Researcher: The target is the flagellar biosynthesis protein FlgN from Saccharospirillum.

Target sequence: MTIDNTTLTRLDAALRDAQAASDAFKPLLEEELAALKSADITALKTLVERKRQHTEALLTTSQTLLQWCADQNIDPDFASFEAWTQNLAENEREGWQNRWRELRQSLTVNDQHSAVNRQVLATLSSRKQAQMTILRNLLAPTETYSADGQSDTRQPSGWVDRV

Starting minibinder sequence: EEEEEEEEAENDLAVIFLRIILNSEFPSDDVVAFEEAAEDATTVEEVLEAMEELVEKSGSSSSVAKSLLSRIRFMKRFYRASRRASLAALS

The predicted pose of the binder on its target:
């Protein structure tokens, strides 16, 4: 079986572009975490647009690679790609397989880092909301008598939270 | 000696790409709900359906959310077509 040279040229570009986008995303995520830890609001504001631009680059490069997989009738997983490389000369297979695994590793690291950053941001946001609720209650006390406490968050009923 | 690789959505590049973007562009409560729905998923298609539901329920009209929906729907169509082809080959 003979693979068209255009097919390999497109794969090379798709892997290279996706790898570059993924590798560029990692230091952005590291910068974001540092800004979250230091509460650097100015840095976080400038990161919003940069992160959006890198996210769009990741979407664009992923579309090219995933379209290539669809054109070759393979799922975008390593087992399918490895099987597809059996159509290549034996001395070329390992090189392409290594590039695929390198991309997956880079993406996996970004997946982990983005999940960490999301959780850190959520924790900080929850603390700010709780502080604003406390402040509102201190500034506008209610003298309601015999009113039933009706809250969406219910009186602490058994869950222990440390704030 | 390498152990056999993890299976399912963790080895699918489309899913990994999409998770990075979900984590980056969506509120944590929504992503947690997706993670719970996807934990029960046994196929890539089921994971993609959970992602699509998340993005649609968010109501986001950002360019990233629109691109994400388009990508999810493309991959769903691809997996449905691939499954039909596999069934036809077996008959």
């Amino acid at each position: 079986m003979t693979i068209d040279n255009t097919t390999l040229t497109r794969l090379d570009a798709a892997l290279r572009d996706a790898q570059a986008a993924s590798d560029a995303f990692k230091p952005l995520l590291e910068e974001e975490l540092a800004a979250l830890k230091s509460a650097d609001i100015t840095a976080l504001k400038t990161l919003v647009e940069r992160k959006r631009q890198h996210t769009e680059a990741l979407l664009t490069t992923s579309q090219t690679l995933l379209q290539w997989c669809a054109d070759q009738n393979i799922d975008p997983d390593f087992a399918s790609f490895e099987a597809w490389t059996q159509n290549l000369a034996e001395n070329e297979r390992e090189g392409w397989q290594n590039r695929w695994r390198e991309l997956r590793q880079s993406l996996t690291v970004n997946d982990q880092h983005s999940a960490v950053n999301r959780q850190v941001l959520a924790t900080l946001s929850s603390r700010k909301q709780a502080q604003m609720t406390i402040l509102r209650n201190l500034l506008a006390p209610t003298e309601t008598y015999s009113a039933d406490g009706q809250s969406d968050t219910r009186q602490p009923s058994g869950w222990v939270d440390r704030v | 000696e390498e152990e056999e690789e993890e299976e399912e959505a963790e080895n699918d590049l489309a899913v990994i790409f999409l998770r990075i973007i979900l984590n980056s562009e969506f509120p944590s409560d929504d992503v947690v709900a997706f993670e719970e729905a996807a934990e029960d998923a046994t196929t890539v298609e089921e994971v993609l359906e959970a992602m699509e539901e998340l993005v649609e329920k968010s109501g986001s009209s950002s360019s990233v959310a629109k691109s994400l929906l388009s990508r999810i729907r493309f991959m769903k169509r691809f997996y449905r077509a691939s499954r039909r082809a596999s069934l036809a080959a077996l008959s």

Modeller: All structures and binding effects discussed here are computed, not measured.

Researcher: What does I20R do in the binder's second helix?

Modeller: Predicted binding is greatly reduced, so the starting design remains the running best. I20 packs against the target's F25, L107, N110 and D111. Arginine still reaches F25 and L107, forms a salt bridge with D111, and hydrogen-bonds to S114 and the N110 backbone. However, the binder's R19 loses its own bridge to D111, and its N23 loses a hydrogen bond to S114. The new polar contacts probably cannot repay the cost of placing a charge among hydrophobic side chains.

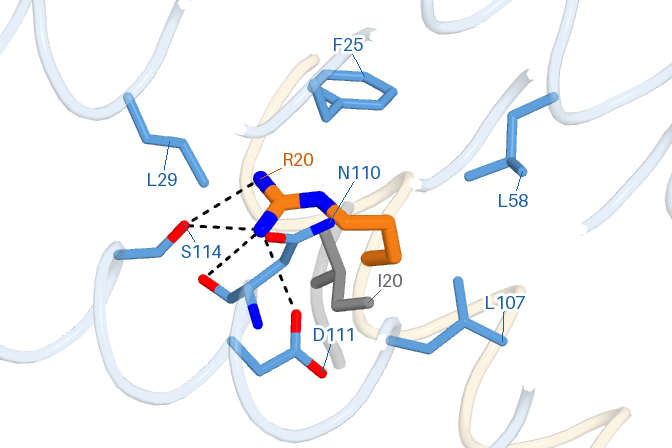
I20R near the target's F25, L107 and D111, with the old side chain gray, the new one orange and target residues blue. Each close-up shows one of several predicted models, with close polar atoms joined by dashes; the text counts only contacts that most of the models share.

Researcher: And E25W, further along that helix?

Modeller: That design ranks far lower and is dropped. The binder's E25 packs on and hydrogen-bonds to the target's T55. Tryptophan does both and also spreads over V48, K51 and R52. Elsewhere, the binder's S28 loses the target's R118, and its V64 loses E56. The bulky ring may shift how the binder sits, so touching more surface need not mean a better fit.

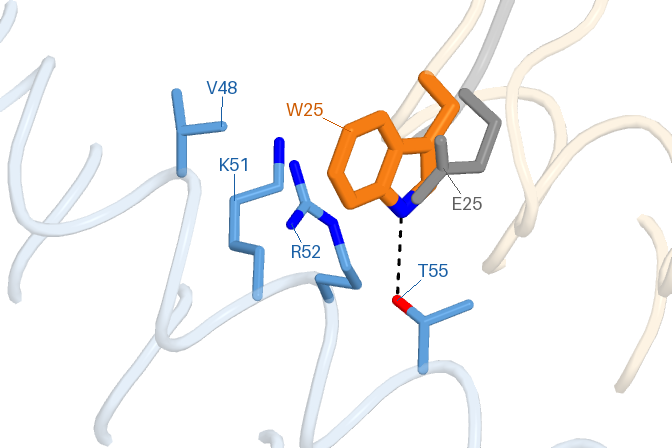
E25W with the target's V48, K51, R52 and T55.

Researcher: How does S24Q fare?

Modeller: It is predicted to bind more tightly and becomes the running best. The binder's serine only grazes the target, whereas glutamine packs against the target's F25 and K51 and hydrogen-bonds to K51 and S114. The binder's N23 gives up its bond to S114, and its E25 no longer packs on T55. Glutamine seems long enough to fill unused space, with an amide suited to the polar groups around it.

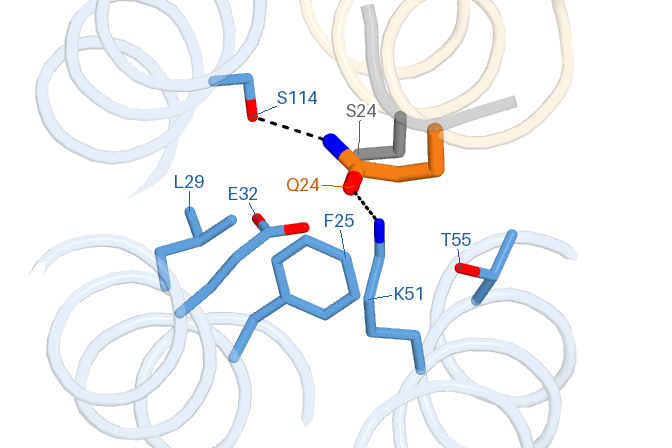
S24Q among the target's F25, K51, T55 and S114.

Researcher: What about V64Q, in the binder's fifth helix?

Modeller: Predicted affinity is much lower, and the running best keeps its valine. V64 rests against the target's E56 and L59. Glutamine leaves both, packing on T55 and hydrogen-bonding to the R52 backbone, while the binder's N23 loses its bond to the target's R118. A compact nonpolar side chain probably suits the surface beside L59 better than a longer polar one.

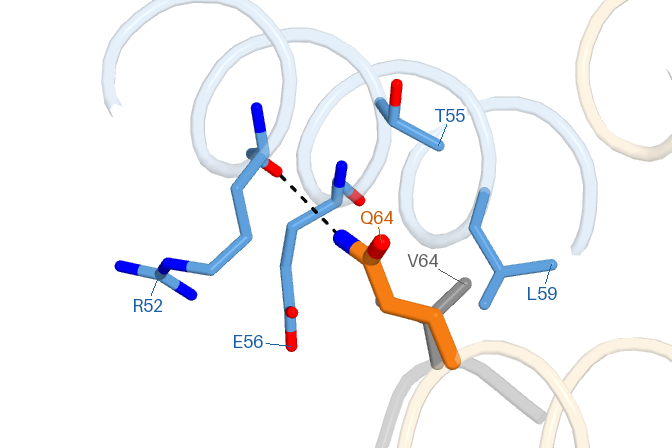
V64Q with the target's R52, T55, E56 and L59.

Researcher: What happens with R71L?

Modeller: This substitution is expected to help, and it joins S24Q in the running best. The binder's arginine packs on and hydrogen-bonds to the target's Q63. Leucine gives up that bond but keeps the packing and adds L66, while the binder's F17 gains contact with the target's L65. Extending the hydrophobic contact here appears to be worth more than the hydrogen bond.

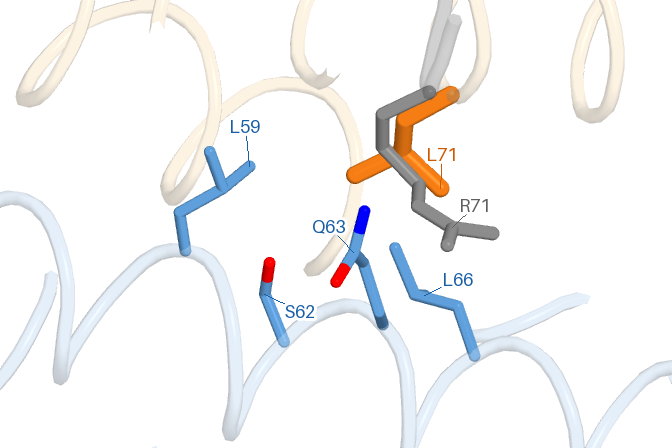
R71L beside the target's Q63 and L66.

Researcher: How does F78R compare?

Modeller: Predicted binding is essentially unchanged, so it is not carried forward. The binder's phenylalanine lies across the target's A70, N73, I74 and D75, where a helix gives way to a loop. Arginine keeps A70 and hydrogen-bonds to N73. That bond may offset the lost packing, or this patch may simply contribute little.

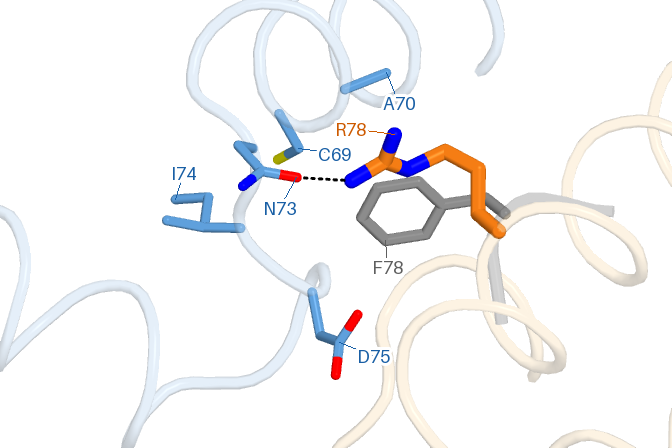
F78R with the target's A70, N73, I74 and D75.

Researcher: Back in the second helix, what does R19K do?

Modeller: It ranks about level with the running best, which keeps R19. Lysine, like arginine, packs on the target's D111 and forms a salt bridge with it. Both are long and positively charged, so they appear interchangeable here.

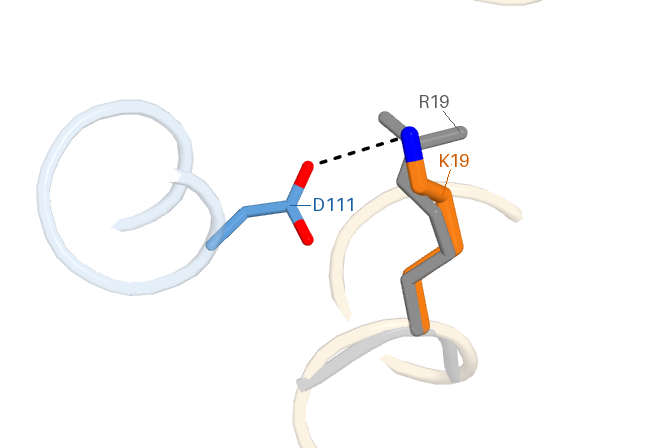
R19K next to the target's D111.

Researcher: And I21L?

Modeller: Predicted affinity stays about the same, and isoleucine is retained. Both side chains pack against the target's T55, L58 and L59. The binder's N23 and V32 gain packing on the target's R118, without evident benefit. The patch around position 21 seems indifferent to where the side chain branches.

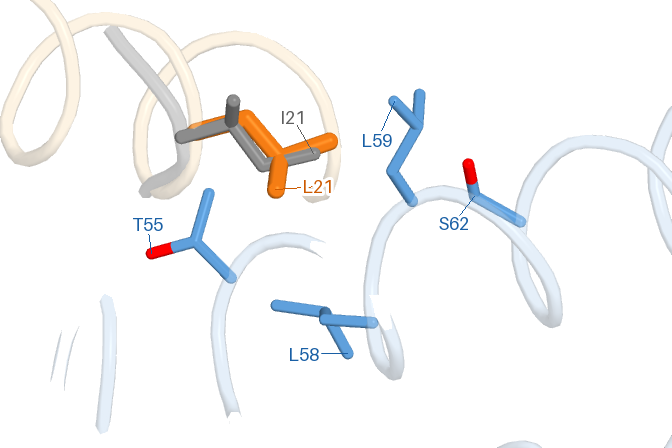
I21L against the target's T55, L58 and L59.

Researcher: What about the smaller, more polar I21T?

Modeller: It is expected neither to help nor to hurt, and the running best stands. Threonine keeps the target's T55 and L59 but loses L58. Nearby, the hydrogen bond to the target's S114 passes from the binder's Q24 to N23, and the binder's S28 gains one to R118. Threonine branches like isoleucine and may preserve enough packing, though these rearrangements could also compensate.

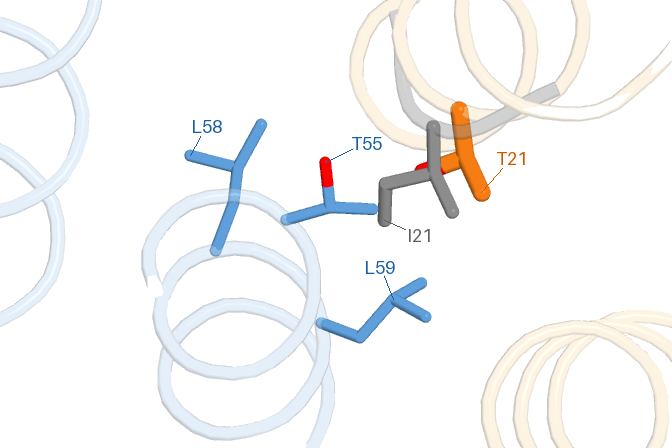
I21T with the target's T55, L58 and L59.

Researcher: And I21R at the same position?

Modeller: That design is predicted to bind far more weakly and is set aside. Arginine stays on the target's T55, hydrogen-bonds to its backbone and forms a salt bridge with E56, but leaves both L58 and L59. The binder's F17, V64 and S67 also lose packing on the target's L65, E56 and L59, respectively. Since leucine and threonine are tolerated, the likely problem is a long, charged side chain that abandons the hydrophobic patch and unsettles its neighbours.

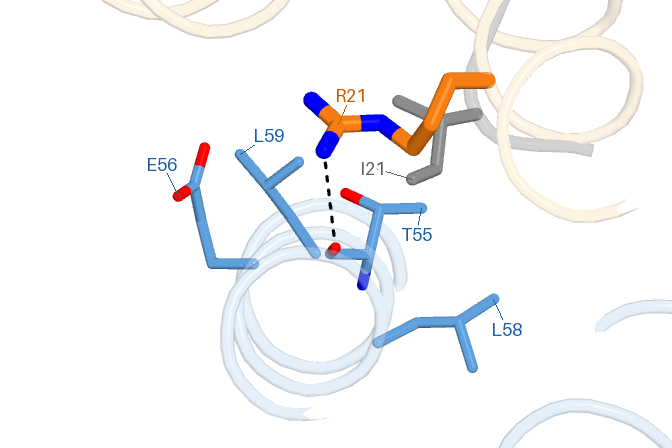
I21R with the target's T55, E56, L58 and L59.

Researcher: What is the effect of Y79V in the fifth helix?

Modeller: The ranking hardly moves, and tyrosine stays. The binder's Y79 packs on the target's loop residues D75 and P76, while valine makes no lasting contact. That packing therefore seems to add little.

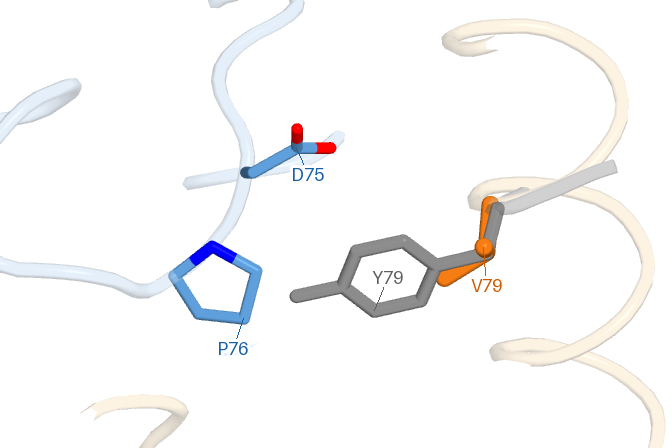
Y79V near the target's D75 and P76.

Researcher: What if R19A removes the charge at position 19?

Modeller: Predicted binding is about the same, so the running best again keeps R19. Alanine only brushes the target's D111, and the salt bridge is gone. With arginine, lysine and alanine all comparable, that bridge looks dispensable, perhaps because water competes well for both charges.

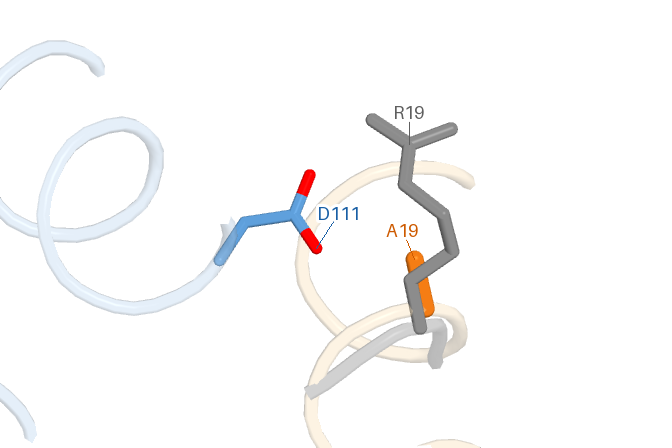
R19A beside the target's D111.

Researcher: How does S63D come out?

Modeller: There is no real change in predicted affinity, and it is not adopted. In the running best, the binder's S63 has only slight contact with the target's E56. Aspartate has no steady partner, though the binder's Q24 picks up packing on the target's K51. The added negative charge probably stays far enough from E56 to matter little.

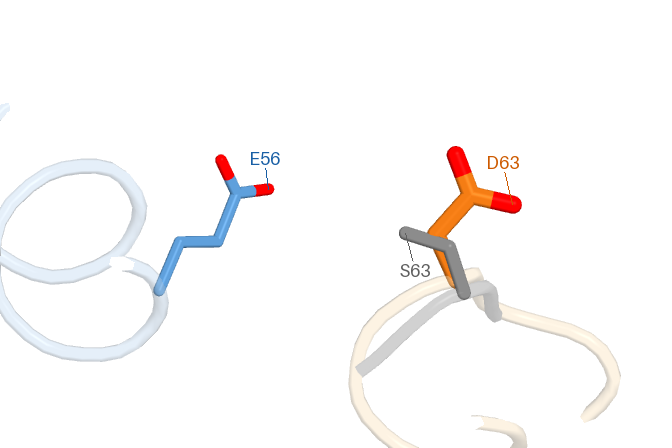
S63D near the target's E56.

Researcher: What about V31W, in the binder's third helix?

Modeller: It ranks alongside the running best, which keeps valine. Both side chains pack on the target's R118. Tryptophan can stack well against arginine, but here it finds no additional partner and its extra bulk brings no apparent gain.

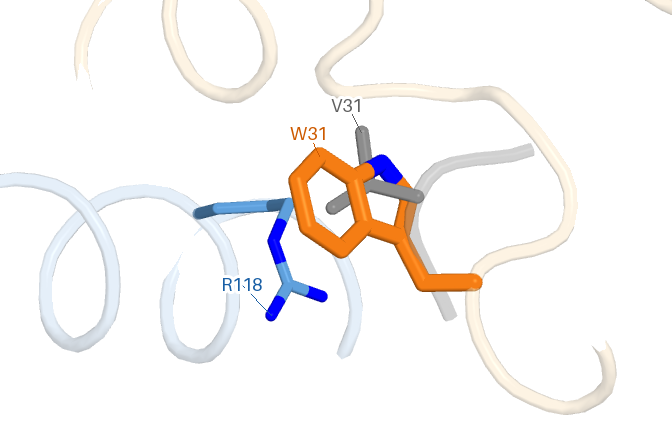
V31W against the target's R118.

Researcher: And N23H?

Modeller: Predicted binding is effectively unchanged, so asparagine remains. The binder's N23 packs on the target's S114 and hydrogen-bonds to R118. Histidine packs on S114, A115 and R118, bonding to S114 through its side chain and to R118 through its backbone. In exchange, the binder's Q24 loses its bond to S114, and its V31 loses contact with R118. The gains and losses plausibly cancel.

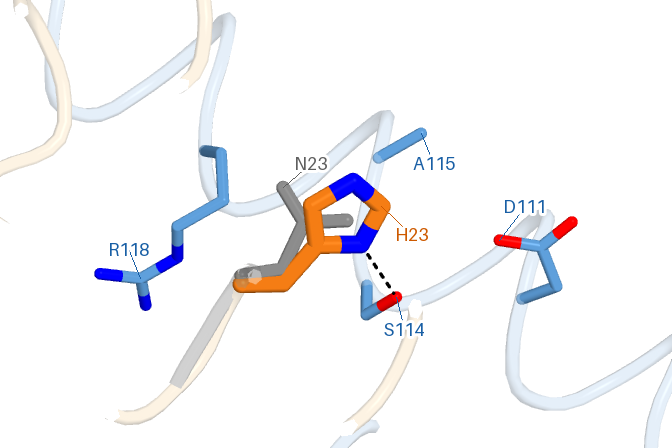
N23H with the target's D111, S114, A115 and R118.

Researcher: Which design is best overall?

Modeller: The one carrying S24Q/R71L. It ranks far higher than the starting design, and its interface is predicted with confidence.

Final sequence: EEEEEEEEAENDLAVIFLRIILNQEFPSDDVVAFEEAAEDATTVEEVLEAMEELVEKSGSSSSVAKSLLSLIRFMKRFYRASRRASLAALS

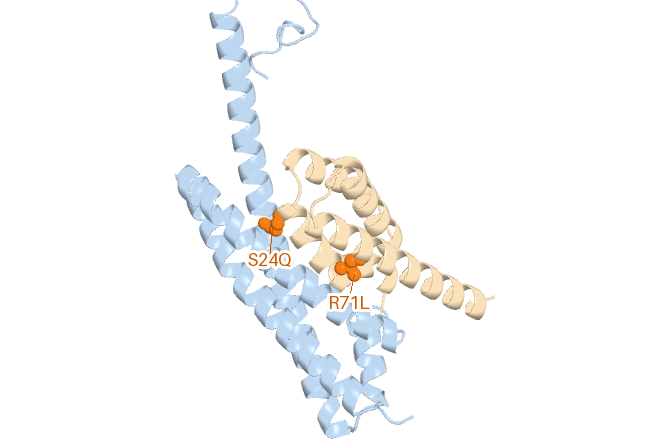
The final complex, with the target pale blue, the binder pale orange and the side chains that differ from the start as orange spheres.

Researcher: What does this target want from a binder?

Modeller: The predictions favor a largely hydrophobic face on the binder's second helix, with L13, F17, I20 and I21 covering the target's W100, L107, F25, L58 and L59. L13 also makes a backbone hydrogen bond with the target's P76, though its role and that of F17 are inferred from contacts alone. On the binder, the favored choices are isoleucine at 20, an uncharged side chain of modest size at 21, and glutamine at 24 to reach the target's K51 and S114. The fifth helix does better with nonpolar valine at 64 and with leucine at 71, against the target's L66.

Binder positions 19, 23, 31, 63, 78 and 79 accept the substitutions tried without a predicted gain or loss. The ones to avoid are arginine at 20 or 21, tryptophan at 25 and glutamine at 64. Each makes new contacts yet sharply lowers predicted affinity, which suggests that a new hydrogen bond or salt bridge is worth having only when the surrounding fit is preserved.